Mutations in a nanobody designed against ErpA

The target is the iron-sulfur cluster insertion protein ErpA from Alphaproteobacteria.

Target sequence: MASIINITDAAAKQIKTILESEYDKKALRISIEGGGCSGFSYKFELESNKCEDDVVFEKNGSQIFIDKISLSYIANSEIDFVDTLLSKSFQIRNPNAISSCGCGTSFSM

Starting nanobody, numbered sequentially along the chain: QVQLVESGGGLVQPGGSLRLSCAASGFHFEYYNMNWVRQPPGKGLEWVSDINAYGTIATYADSVEGRFTIIRDNDKKMVYLQMTSLKTEDTAVYYCARGSVLGPPIRNPSYLSYEGQGTQVTVSS

All structures, and all judgments of whether a mutation strengthens, weakens or maintains binding, are computed rather than measured.

The first design makes P105->T in the nanobody's third binding loop, CDR3, where the proline only grazes the target's T105. The predicted stability of the complex is about the same, so the starting sequence remains the working design. The new threonine finds no lasting partner, which suggests that this position contributes little.

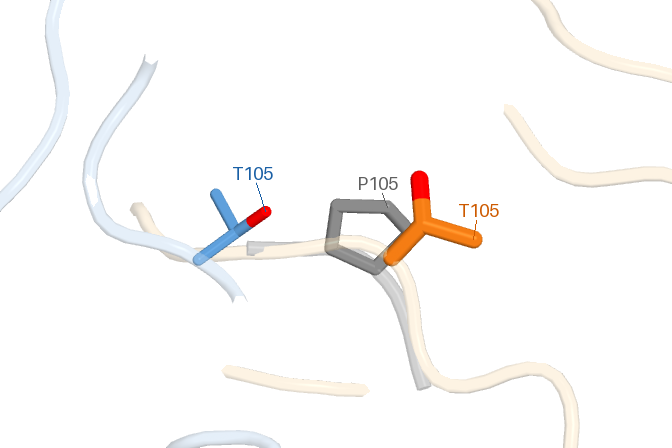
P105->T is shown near target T105, with the old side chain gray, the new one orange and target residues blue. The close-ups each come from a single predicted structure, whose polar contacts are dashed; the text goes by what most predictions agree on, which may be fewer bonds.

V101->P changes a CDR3 residue that lies against F44, E45 and L46 on a target strand and shares a backbone hydrogen bond with F44. The mutation is predicted to destabilize the complex, and valine stays. No reliable bound arrangement emerges, but proline lacks an amide hydrogen and restricts the backbone, so it probably pairs poorly with the strand.

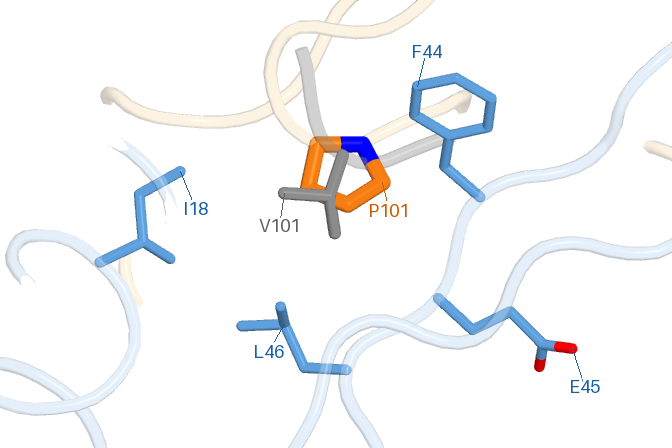
V101->P is shown with target I18, F44, E45 and L46.

Next door, S100->Y replaces a serine that hydrogen-bonds to the backbone of target F44. A large destabilization is predicted, and serine is retained. The nanobody cannot be placed with confidence. A small hydroxyl group can approach a backbone closely, whereas tyrosine's ring may prevent that approach.

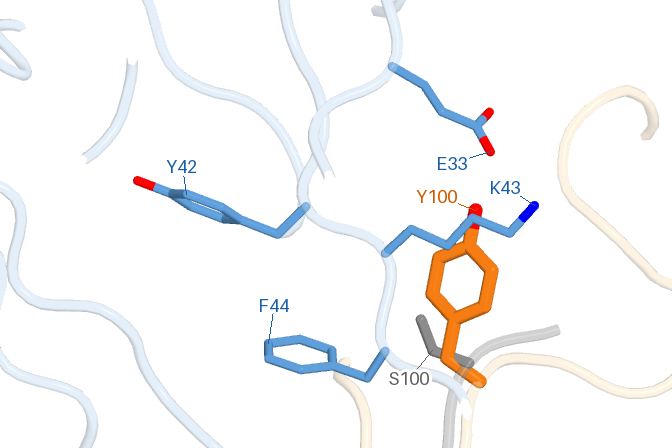
S100->Y is shown with target E33, Y42, K43 and F44.

In CDR1, Y31->W exchanges a ring that rests on I18 in a target helix. Predicted stability is essentially unchanged, and the working design keeps tyrosine. Tryptophan rests on the same isoleucine, so either aromatic side chain seems able to cover this hydrophobic spot.

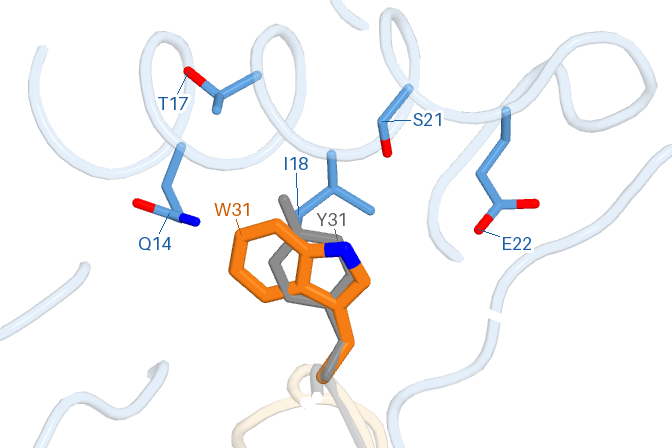
Y31->W is shown with target Q14, T17, I18, S21 and E22.

P104->W alters a CDR3 proline nestled against target Y42, F44 and T105. This design is predicted to destabilize the complex and is set aside. Tryptophan touches target Q91 and T105 but loses the two aromatic partners, perhaps because it is too large to sit where proline does.

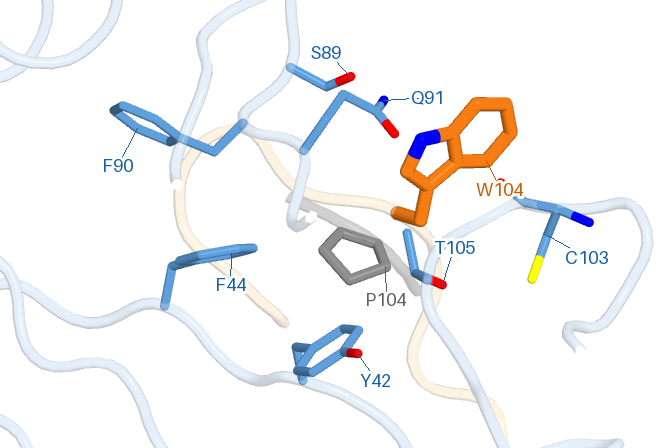
P104->W is shown with target residues including Y42, F44, Q91 and T105.

Further along CDR3, Y111->N replaces a tyrosine that contacts target E33 and G34 while its backbone hydrogen-bonds to target K43. The complex is predicted to be about as stable as before, and the mutation is not adopted. Asparagine keeps the E33 and K43 interactions and hydrogen-bonds to the G34 backbone, which may compensate for the missing ring.

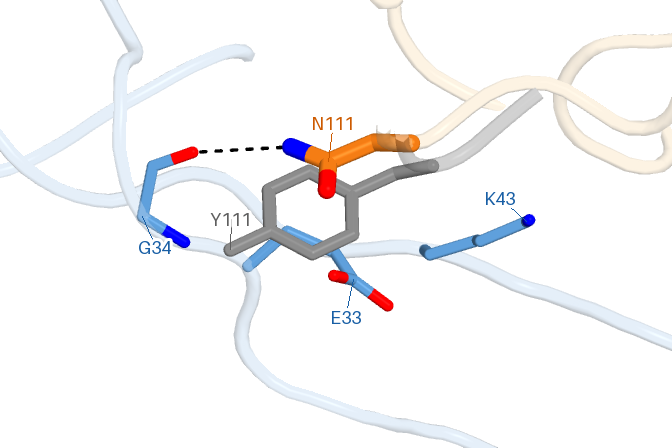
Y111->N is shown with target E33, G34 and K43.

S100->F returns to the serine that bonds to the target's F44 backbone. It is predicted to destabilize the complex greatly, and serine stays. There is no dependable bound structure to inspect. Phenylalanine cannot make the side-chain hydrogen bond, and the similar result with tyrosine suggests that a ring fits badly here, with or without a hydroxyl.

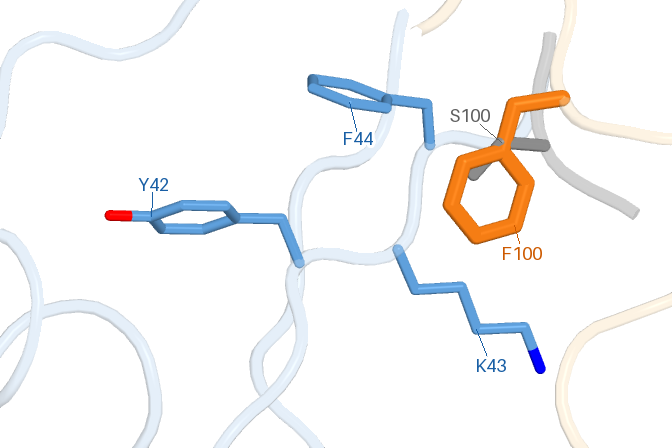
S100->F is shown with target Y42, K43 and F44.

S113->T adds a methyl group near the end of CDR3, where serine only brushes target K43. The prediction shows no appreciable change in stability, leaving the working design as it is. Threonine makes equally faint contact, as might be expected at the edge of an interface.

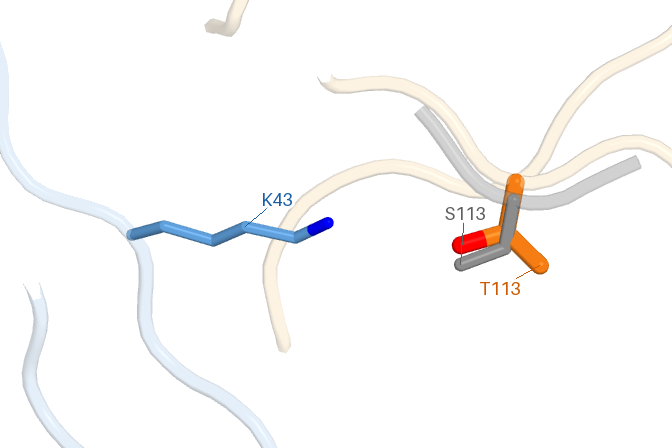
S113->T is shown with target K43.

V101->W enlarges the valine lying along target F44, E45 and L46. The complex is predicted to be much less stable, so valine is kept. The model gives no trustworthy placement, but the bulky indole may hold the loop too far from the strand for their backbones to pair.

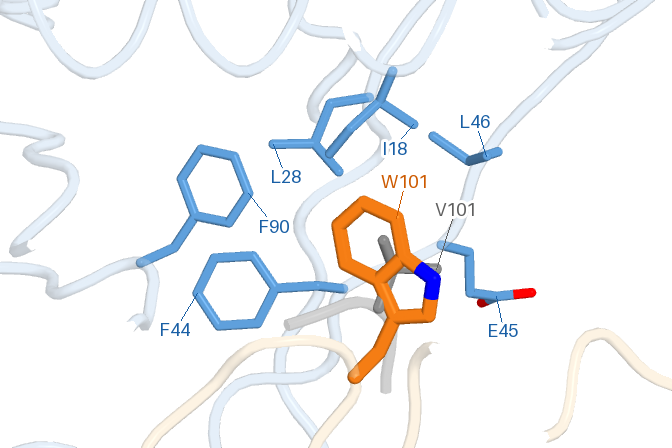
V101->W is shown with target I18, L28, F44, E45, L46 and F90.

Y31->S removes the CDR1 ring that covers target I18. This is predicted to destabilize the complex and is not carried forward. Serine scarcely reaches I18. Nanobody H28 also trades its hydrogen bond to target S21 for one to E22, and nanobody Y111 loses contact with target G34. Since tryptophan is tolerated, position 31 probably needs a broad surface against the helix.

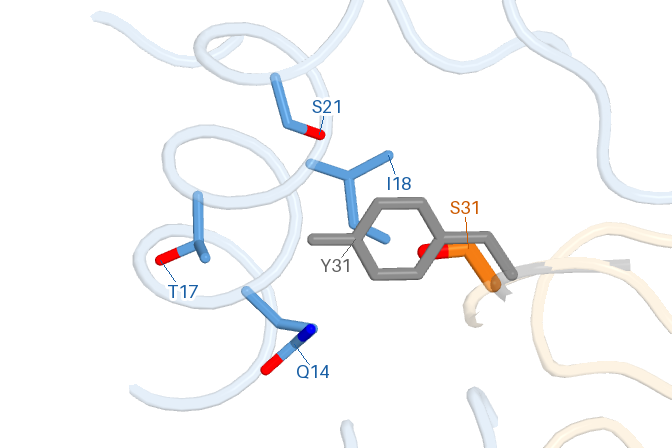
Y31->S is shown with target Q14, T17, I18 and S21.

L102->T changes a CDR3 leucine that sits among target Q14, I18, F81 and F90 and pairs its backbone with that of F90. The predicted destabilization is large, and leucine remains. Threonine's contacts cannot be assigned reliably. Being shorter, more polar and branched near the backbone, it probably fills this mostly hydrophobic site poorly.

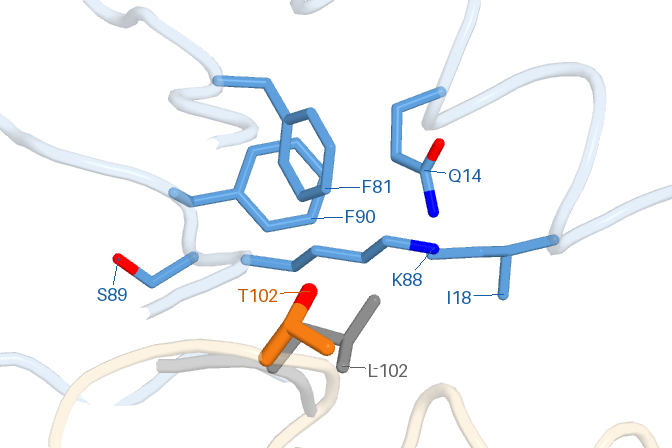
L102->T is shown with target residues including Q14, I18, F81 and F90.

In CDR2, Y54->T replaces a tyrosine that leans on target K88. The mutation is predicted to stabilize the complex and joins the working design. Threonine only skims target L86 and S87, so its contacts do not explain the gain. Removing the ring may let CDR2 settle more comfortably against the target.

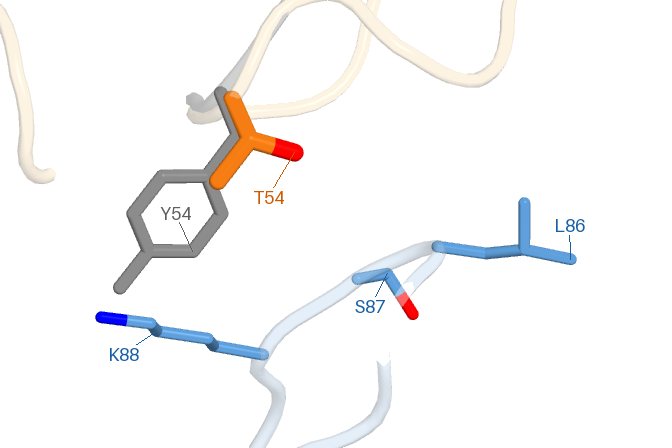
Y54->T is shown with target L86, S87 and K88.

With T54 in place, N52->H changes a nearby CDR2 residue in light contact with target L86 and S87. The complex is predicted to lose stability, so asparagine stays. Histidine does form a hydrogen bond to the backbone of target K88, but accommodating its ring may cost more than that bond returns.

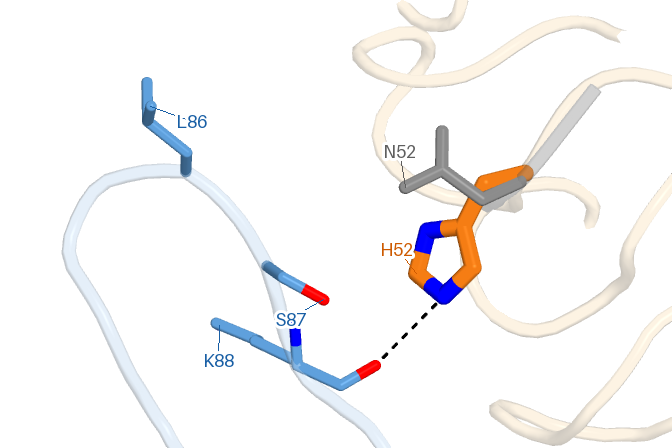
N52->H is shown with target L86, S87 and K88.

I106->D puts an acid in place of a CDR3 isoleucine that lies against target K43. It is predicted to destabilize the complex and is dropped. Although aspartate could in principle pair with the lysine, it ends up near target E33. Repulsion between the acids and loss of the nonpolar contact are the likely causes.

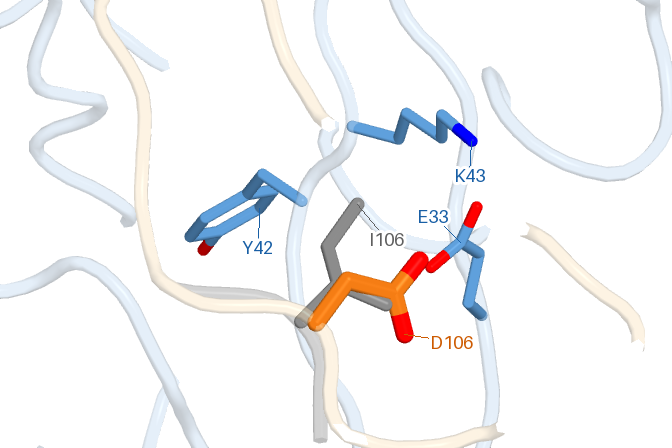
I106->D is shown with target E33, Y42 and K43.

P104->G removes the proline ring that meets target Y42, F44 and T105. Stabilization is predicted, and the working design now carries Y54->T + P104->G. Glycine retains only a glancing contact with T105, so the gain is not explained by added contacts. Its flexibility may relieve strain and help neighboring CDR3 residues fit.

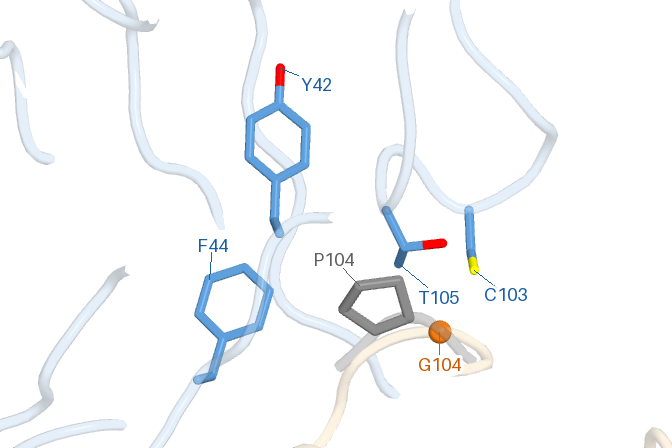
P104->G is shown with target Y42, F44, C103 and T105.

L102->I swaps in an isomer of the leucine, which now contacts target Q14, F81 and F90 and keeps its backbone bond to F90. The swap is predicted to destabilize the complex severely, and leucine is retained. The bound arrangement is uncertain. Isoleucine, like threonine, branches at the beta carbon, suggesting that this site depends on shape as well as hydrophobicity.

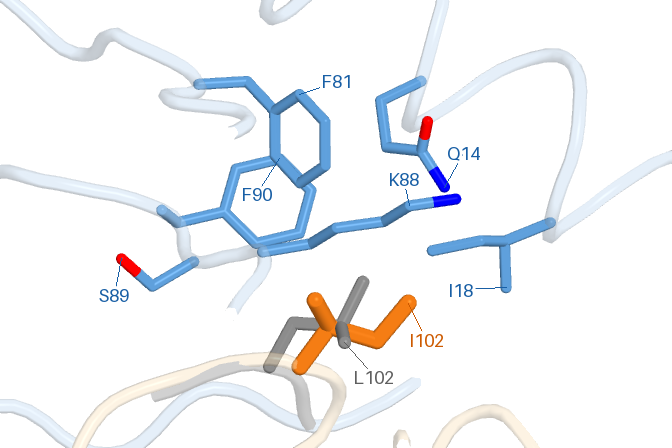
L102->I is shown with target residues including Q14, I18, F81 and F90.

G104->K adds a long, charged side chain where glycine just reaches target T105. A large loss of stability is predicted, so glycine stays. Lysine has no consistent target partner, while nanobody S100 gains contact with target K43 and nanobody T56 stops resting against target L86. Together with the tryptophan result, this suggests that the loop accommodates large side chains poorly at position 104.

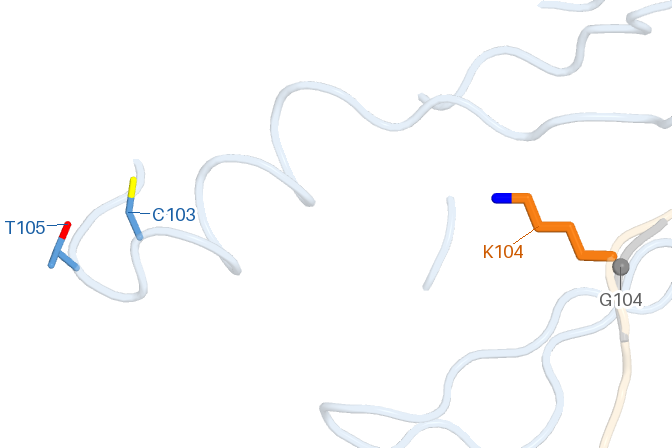
G104->K is shown with target C103 and T105.

Y111->R replaces the tyrosine that now lies against target E33 and bonds through its backbone to target K43. The mutation is predicted to stabilize the complex and is kept. Arginine preserves both interactions and adds a salt bridge to E33, which probably outweighs its closeness to the positive K43. Elsewhere, nanobody T54 and I106 settle against target S87 and E33 respectively, while nanobody H28 loses contact with target E22.

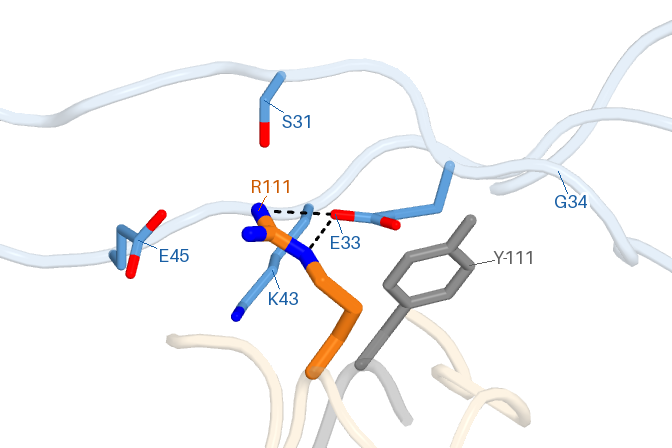
Y111->R is shown with target S31, E33, G34, K43 and E45.

The best design of the series combines Y54->T + P104->G + Y111->R. It is predicted to form a far more stable complex than the starting nanobody, and its interface is modelled with confidence.

Final sequence: QVQLVESGGGLVQPGGSLRLSCAASGFHFEYYNMNWVRQPPGKGLEWVSDINATGTIATYADSVEGRFTIIRDNDKKMVYLQMTSLKTEDTAVYYCARGSVLGGPIRNPSRLSYEGQGTQVTVSS

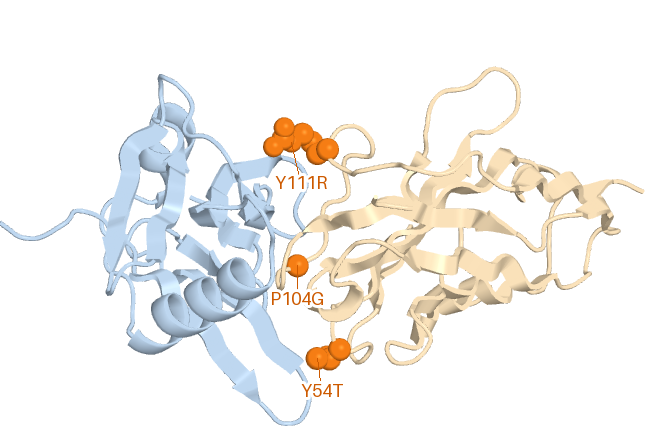
The whole final complex is shown with the target pale blue, the nanobody pale orange and the side chains that differ from the start as orange spheres.

Against this target, the predictions favor a binder anchored by S100, V101 and L102, which hydrogen-bond to the target backbone at F44 and F90. They favor a small hydroxyl-bearing residue at 100, a compact hydrophobic residue able to pair its backbone at 101, and leucine's particular shape at 102. Aromatic rings at 100 or 101, proline at 101 and beta-branched residues at 102 are all disfavored.

Around that anchor, the predictions favor an aromatic residue at 31 over target I18, threonine at 54 beside target L86 to K88, and asparagine over histidine at 52. Glycine is preferred at 104, where large side chains are best avoided. Near target E33, arginine at 111 is favored, as is a nonpolar residue over an acid at 106. Nanobody positions 105 and 113 appear indifferent to threonine, while H28 and T56 make modelled hydrogen bonds to the target backbone whose importance remains untested.